# Shaping a minibinder against an Alcaligenes ferredoxin-type protein

Our target is a 2Fe-2S ferredoxin-type domain-containing protein from Alcaligenes: MSSPTKTLHLNINRVDLQTMDVSPDLPMIDFLHEHAGLTGTHLGCGMGICHACVVIVDHPDGRSEEIQTCITPASYFEGKKIRTIEAHAQRDAQDKVTQLHPVQQAFLEHFAFQCGYCTPGFVNAGIVLYESLQKQPVSREQVEAKVSEGLQNHICRCTGYVRYHQAMRDLILATPGMVS

Our starting design is a 67-residue minibinder: EKFKIYLIESGKDEDGEDYHIFEVYKDGKFVFETESEGDEEDDEVPLRYLSLTMGTKNIDYEFEILN

A model of the two together, with the target as the first chain:
């Protein structure tokens, strides 16, 4: 059982953060809320099952993955580039949203959620899927399978996730360059 | 440009509960429509959808009731 604190050096949403006196075992979601002031990431089950709490990790090779913040310590993320839900929409100098990401717009247009507990996780999963298809388009016949693969681990308690899947399907089919 | 939120319909459902229908626009383009039921703070529903989807409450918007 380690009790010593440390200084964490994290890159979140293109901002380098240095935070002193942090337990090396502090879960990343608690770091986001308590130290980074980023409250858009939601704690779901707290047990790594529902995926509501994921953030995006961008690797140097251009690949992105989702990592659950509820069961992963903030110290794990040192040396990695992290994006949270707050990073996807464009903002002005007063930090006000000026433009939605296409995934965010698609989820709103489809009424994909009601209570919103699951929404940040689905947005991040949708972003990863969207970006992967920008790099590696798929055939029209593969779209449904790709959407399912990208979203299948996410659980929505209110709506049953169907509208999130439909929103991504429609967005992919409507976006030039995603279907080969 | 700001988000534009319009209350386009208000009424009571068959159980006597208030409902409200909102349309949300950005830069003159329709973004989404939402409905609230049985909630005295119904004008907060479209804002809640925006804030949850974007991960921020820092949203520049105007609200207008259409009659």
């Amino acid at each position: 059982m380690s009790s010593p604190t440390k200084t964490l050096h994290l890159n979140i949403n293109r901002v380098d953060l240095q935070t002193m006196d942090v337990s090396p075992d502090l879960p990343m979601i608690d770091f986001l809320h308590e130290h980074a002031g980023l409250t858009g990431t939601h704690l779901g089950c707290g047990m790594g099952i529902c995926h509501a709490c994921v953030v995006i990790v961008d690797h140097p090779d251009g690949r992105s993955e989702e990592i659950q913040t509820c069961i992963t310590p903030a110290s794990y993320f040192e040396g990695k580039k992290i994006r949270t839900i707050e990073a996807h929409a464009q903002r002005d100098a007063q930090d006000k949203v000026t433009q939605l990401h296409p995934v965010q717009q698609a989820f709103l247009e489809h009424f994909a959620f009601q209570c919103g507990y699951c929404t940040p996780g689905f947005v991040n999963a949708g972003i990863v899927l969207y970006e992967s298809l920008q790099k590696q388009p798929v055939s029209r016949e593969q779209v449904e399978a790709k959407v399912s693969e990208g979203l299948q681990n996410h659980i929505c308690r209110c709506t049953g996730y169907v509208r999130y899947h439909q929103a991504m399907r429609d967005l992919i089919l409507a976006t030039p360059g995603m279907v080969s | 440009e700001k988000f534009k939120i319009y209350l386009i319909e208000s009424g009571k459902d068959e159980d006597g509960e208030d409902y409200h229908i909102f349309e949300v626009y950005k830069d003159g383009k329709f973004v989404f429509e939402t409905e609230s039921e049985g909630d005295e703070e119904d004008d907060e529903v479209p804002l809640r959808y925006l804030s949850l989807t974007m991960g921020t409450k820092n949203i520049d918007y105007e609200f207008e009731i259409l009659n």

Let's look at the site. The binder's helix lies along the target's Phe113 to Gly116 loop and reaches its nonpolar Val97 and Leu100. The binder's third strand covers target Leu108, while a binder loop meets target Arg91 and Lys96. All structures and outcomes here are computed rather than measured, so take every binding effect as a prediction.

## Trial 1: G55F

G55F yields a binder predicted to grip less firmly than the start. Binder Gly55, just past the helix, grazes target Gly40, Ile85 and Glu86. With phenylalanine, no reliable complex emerges. Perhaps the ring lacks room, or the turn needs glycine's flexibility.

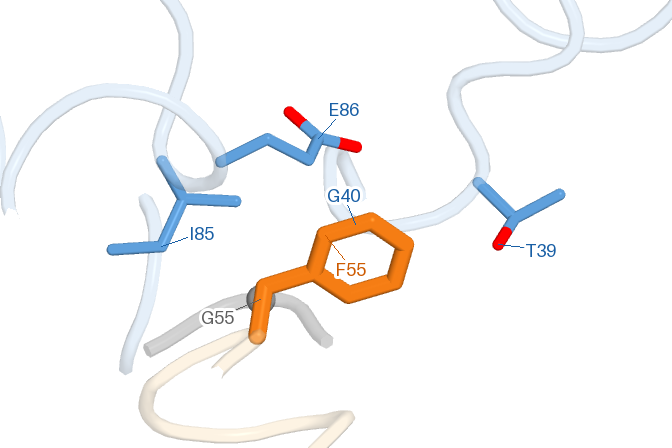
G55F near target Gly40, Ile85 and Glu86, with the old side chain gray, the new one orange and target residues blue. Throughout, dashed lines are the polar contacts of just the one model drawn; the text follows the consensus of the predictions, so the two can differ.

## Trial 2: T34Y

With T34Y included, we expect the binder to underperform the start. Thr34, on the binder's third strand, only brushes target Phe111. Tyrosine could in principle stack there, but the binder's placement becomes uncertain, suggesting the ring is too bulky.

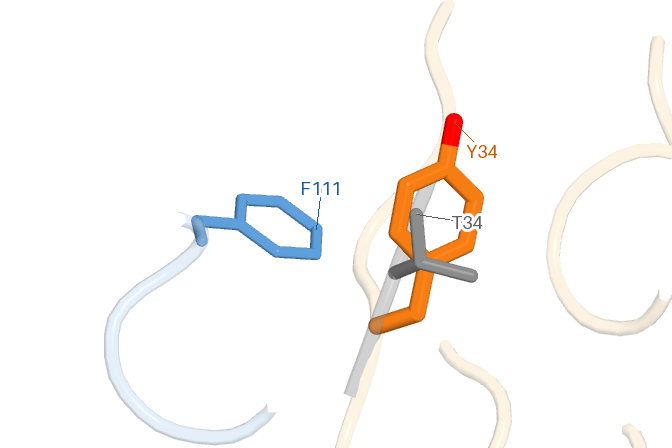
T34Y beside target Phe111.

## Trial 3: I8L, Y49E and T56S

The predicted effect of I8L, Y49E and T56S on affinity is detrimental. Beforehand, binder Ile8 makes no lasting target contact, Tyr49 on the helix rests against target Phe113, and loop residue Thr56 meets target Arg91. The variant cannot be placed confidently. Putting a charge against an aromatic ring is a plausible cost, though we cannot separate the edits.

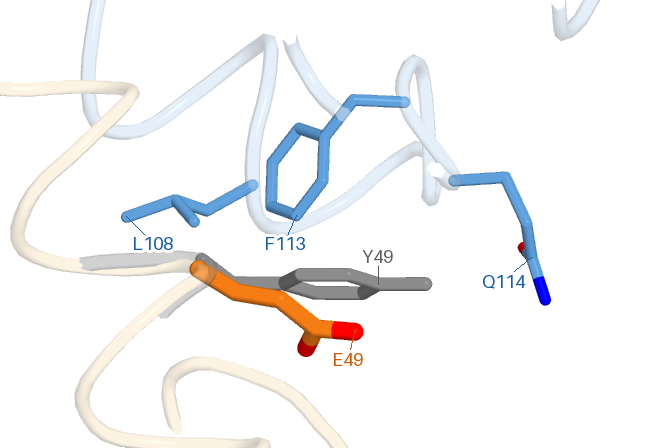
Y49E near target Leu108, Phe113 and Gln114.

## Trial 4: D60T

D60T gives a looser modelled grip than the start. Asp60, in a binder loop, lies against target Lys96, and threonine leaves no dependable complex. Losing a negative charge beside lysine may be responsible.

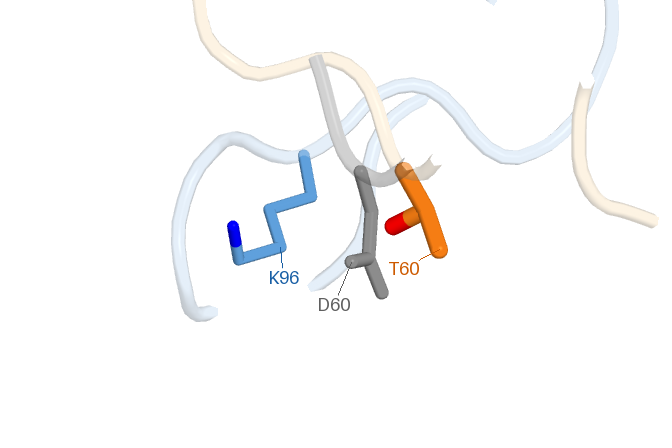
D60T beside target Lys96.

## Trial 5: Y49I, M54L and T56S

With Y49I, M54L and T56S, the binder is predicted to track the start closely, so we keep the start. Binder Ile49 still meets target Phe113. At the helix's end, Leu54 retains target Val97 and Leu100, trading contact with target Ala89 for a backbone hydrogen bond to Arg91. Binder Ser56 only skims that arginine, and some hydrogen bonds disappear elsewhere. Preserved nonpolar packing may explain the tolerance.

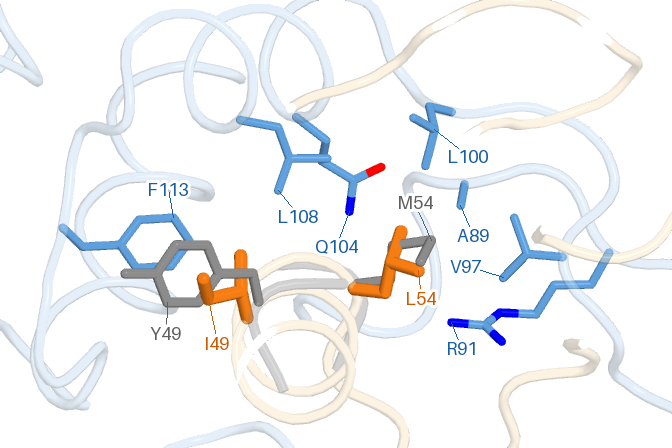
M54L and Y49I with target Arg91, Val97, Leu100 and Phe113.

## Trial 6: F32Y

For F32Y, the computed effect on affinity is unfavorable. Phe32, on the binder's third strand, sits against target Leu108. Adding just a hydroxyl leaves the binding arrangement unresolved, possibly because a polar group is costly to bury there.

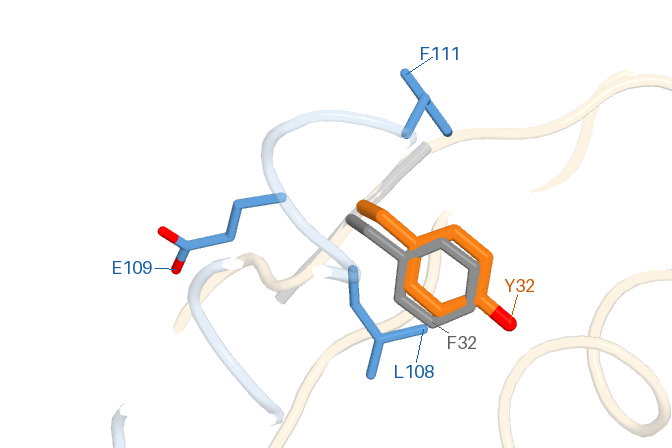
F32Y near target Leu108, Glu109 and Phe111.

## Trial 7: L52N

L52N produces a binder predicted to hold more firmly than the start. Leu52, on the binder's helix, rests on target Gly116. Asparagine keeps that contact and adds a hydrogen bond to the glycine's backbone. Glycine leaves its backbone accessible, which probably suits a short amide.

Elsewhere, binder Glu1 gains a backbone hydrogen bond with target Val97, while binder Phe3 leaves target Leu100 and binder Arg48 loses its bond to target Cys115. We carry L52N forward.

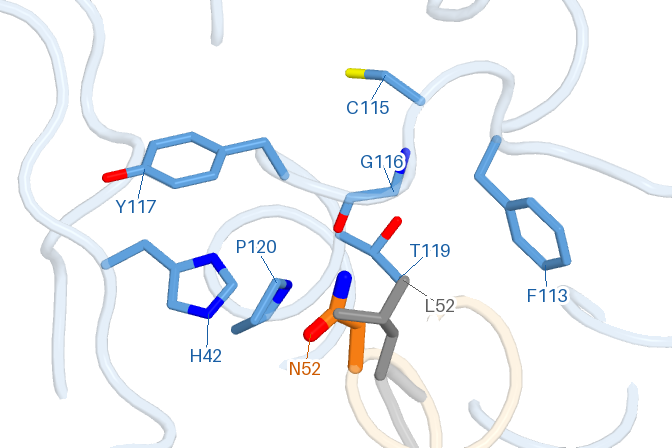
L52N among target His42, Gly116 and Pro120.

## Trial 8: V31Y, R48T and N52Q

With V31Y, R48T and N52Q, predicted binding falls far below the best design so far. Beforehand, binder Val31 lies against target Leu108 and Glu109, binder Arg48 grazes target Cys115, and binder Asn52 bonds to target Gly116. Afterward, we have no trustworthy placement. Glutamine may overshoot the hydrogen bond, or tyrosine may crowd the strand, but no edit is isolated.

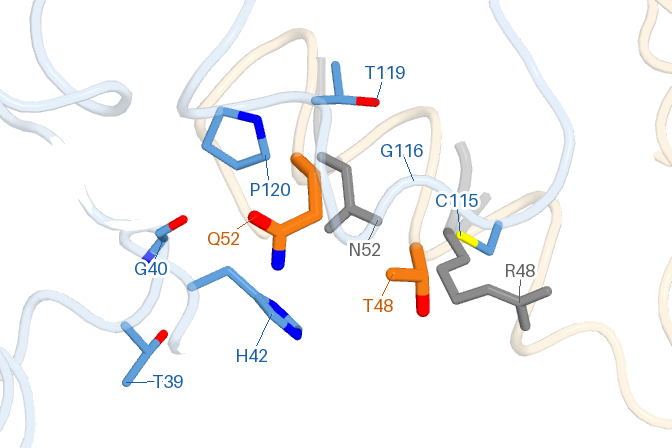
N52Q and R48T near target His42, Cys115 and Gly116.

## Trial 9: F32I

The expected effect of F32I on affinity is harmful. Binder Phe32 now spans target Leu108 and Phe111, whereas isoleucine reaches only Phe111. A new salt bridge between binder Asp60 and target Lys96 apparently cannot compensate for losing the broad ring.

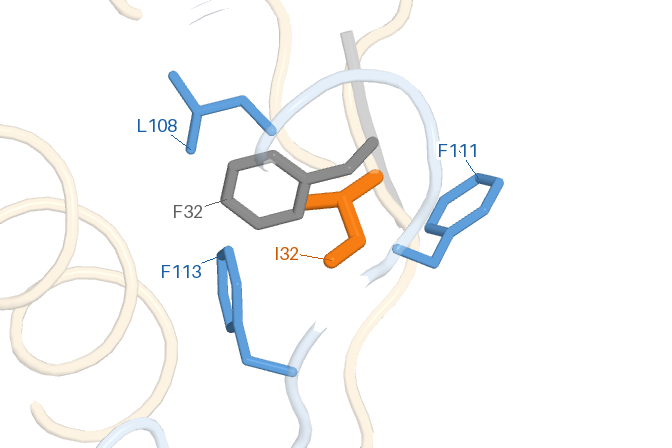
F32I beside target Leu108 and Phe111.

## Trial 10: M54I, T56S and N58D

M54I, T56S and N58D yield a modelled grip about as firm as that of the best design so far, and are not kept. Binder Ile54 preserves methionine's contacts with target Val97, Leu100 and Gln104. In the binder's loop, Ser56 loses a hydrogen bond to target Arg91, and Asp58 lets go of target Asp95 and Lys96. Binder Arg48 regains its bond to target Cys115, perhaps offsetting those losses.

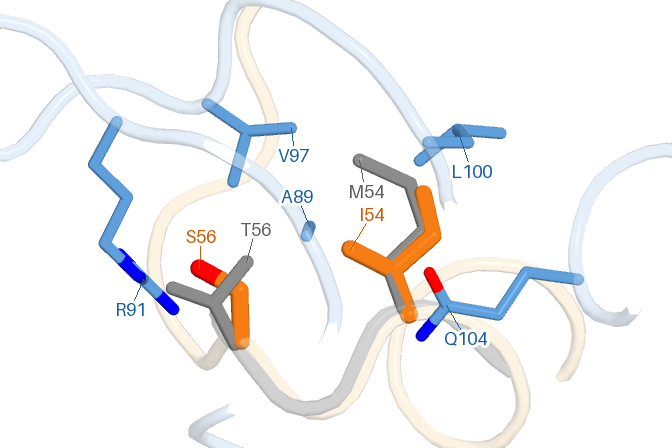
M54I and T56S with target Arg91, Val97, Leu100 and Gln104.

## Trial 11: E1D

With E1D, we expect the binder to match the best design so far, which stays. The binder's terminal Glu1 pairs backbones with target Val97 and lies along Thr98 and Gln99. The shorter aspartate hardly reaches this loop, though a new hydrogen bond from binder Tyr49 to the backbone of target Cys115 may compensate.

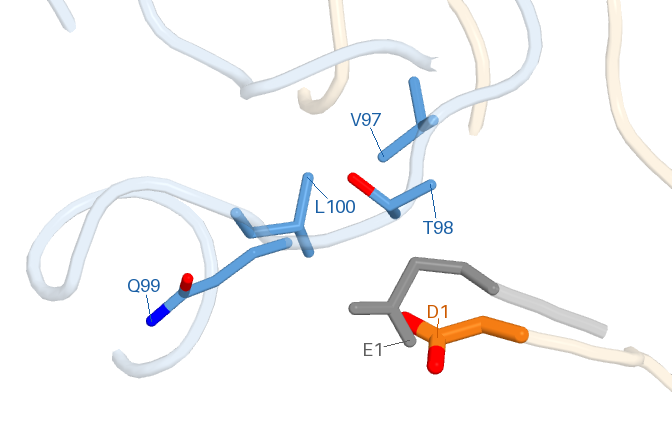
E1D beside target Val97, Thr98 and Gln99.

## Trial 12: E1M

The predicted effect of E1M on affinity is beneficial. Binder Met1 keeps glutamate's contacts, including the backbone pairing, and also reaches target Leu100. A flexible, nonpolar side chain likely suits that leucine better than a carboxylate does. We carry E1M forward.

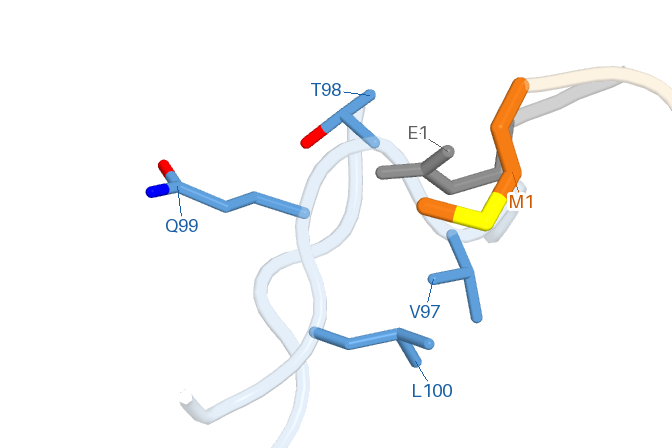
E1M along target Val97 to Leu100.

## Trial 13: K26Q, N52M and D60Y

K26Q, N52M and D60Y give a binder predicted to hold about as firmly as the best design so far. Gln26, on the binder's second strand, keeps lysine's hydrogen bond to target Gln105. Binder Met52 loses the bond to target Gly116 but nestles against it, His42 and Tyr117. Binder Tyr60 engages target Asp92 and Lys96, where aspartate only brushed the lysine, while binder Met1 loses its backbone pairing. Gains and losses seem to cancel, and the set is not kept.

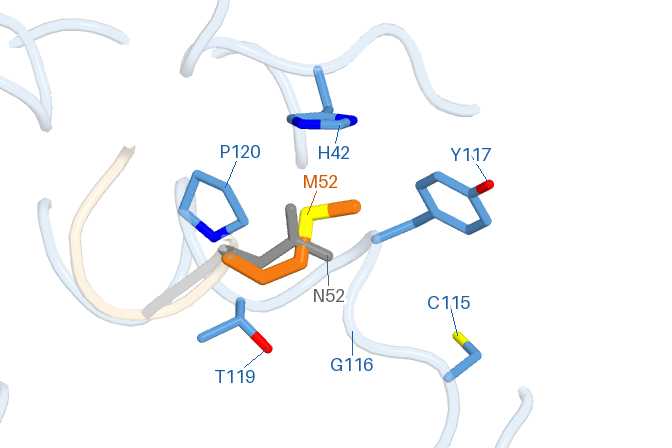
N52M among target His42, Gly116 and Tyr117.

## Trial 14: F32D

With F32D, the binder is expected to trail the best design so far. Binder Asp32 retains the ring's contact with target Phe111 and even bonds to its backbone. Meanwhile, binder Tyr49 shifts from target Gln114 and Cys115 toward Leu108. The new bond probably cannot repay placing a charge on a nonpolar patch.

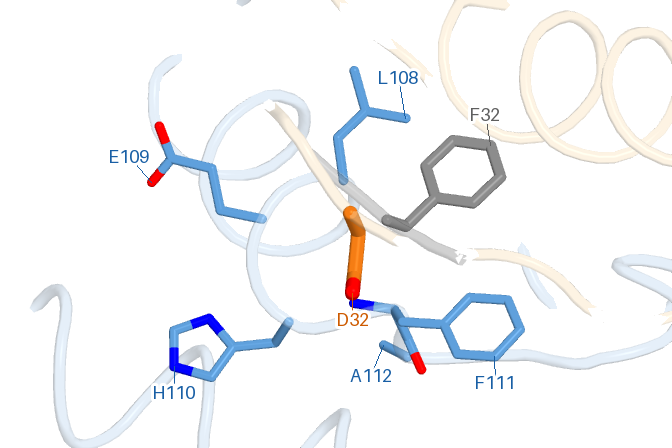
F32D near target Leu108 and Phe111.

## Trial 15: K26Q, T34V and Y49I

Together, K26Q, T34V and Y49I have a favorable computed effect on affinity, and we carry them forward. Binder Gln26 keeps the hydrogen bond to target Gln105. Binder Val34 brushes target Phe113 and Gln114, where threonine had no lasting contact. Binder Ile49 gives up tyrosine's broad packing and hydrogen bond, merely skimming target Gln114 and Cys115. These contacts don't explain the gain, and no single edit can claim it.

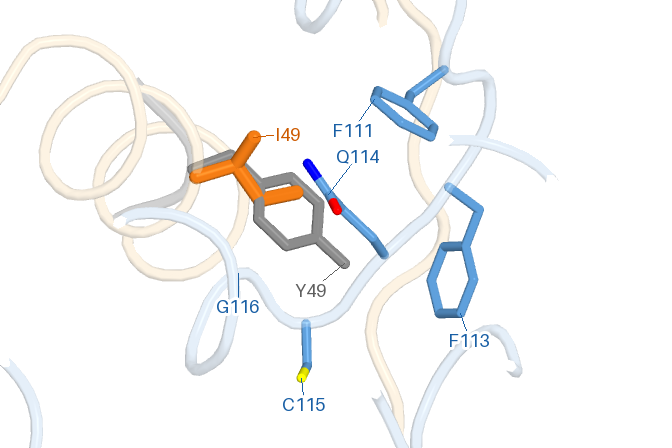
Y49I beside target Phe113, Gln114 and Cys115.

## Trial 16: F30Y, V31L and M54L

F30Y, V31L and M54L leave the predicted grip about level with the best design so far, and are not kept. Binder position 30 stays off the interface, while Leu31 turns a glancing touch on target Leu108 into packing as binder Phe3 and Phe32 lose theirs. Binder Leu54 retains target Val97 and Leu100 but drops the backbone bond to Gln104. Contact seems mostly redistributed.

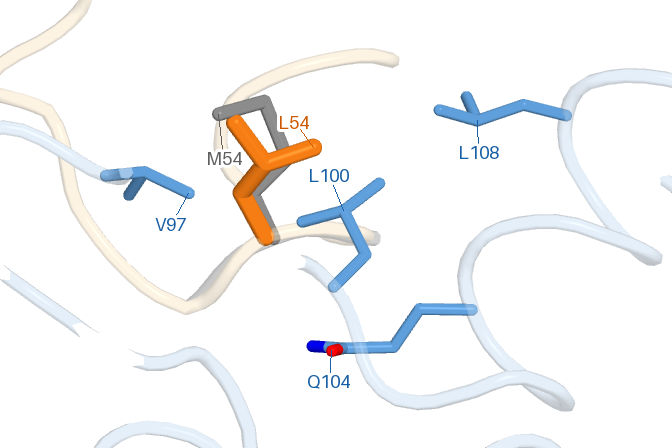
M54L with target Val97, Leu100 and Gln104.

## E1M, K26Q, T34V, Y49I and L52N together

The best design overall comes from trial 15 and is predicted to bind far better than the start, with a confidently modelled interface.

Here is its sequence: MKFKIYLIESGKDEDGEDYHIFEVYQDGKFVFEVESEGDEEDDEVPLRILSNTMGTKNIDYEFEILN

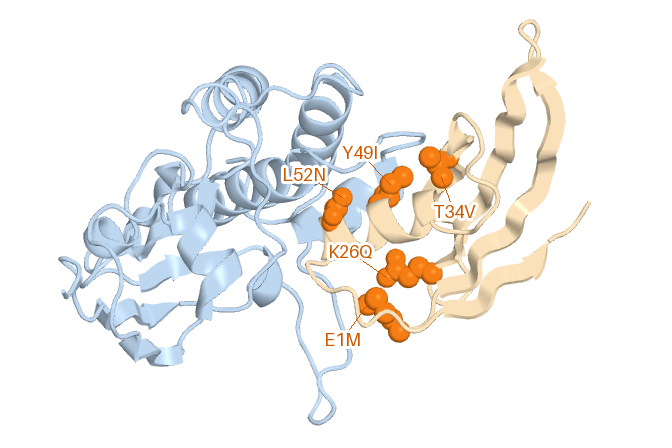
The whole complex, with the target pale blue, the binder pale orange and side chains that differ from the start as orange spheres.

So what does this target want? The predictions favor a long nonpolar side chain at binder position 1, reaching target Leu100, and asparagine at 52, bonding to the backbone of target Gly116. They favor phenylalanine at binder position 32, against target Leu108, over tyrosine, isoleucine or aspartate.

Binder Thr53 and Met54 bond through their backbones to target Gln104. Position 54 also covers target Val97 and Leu100, with leucine and isoleucine tolerated in combined edits. Binder Gln26, Val34 and Ile49 are favored as a set.

Within the binder, the predictions argue against large rings at 34 and 55 and threonine at 60. More tentatively, since these edits came in groups, they discourage glutamate at 49 and the combination of V31Y, R48T and N52Q.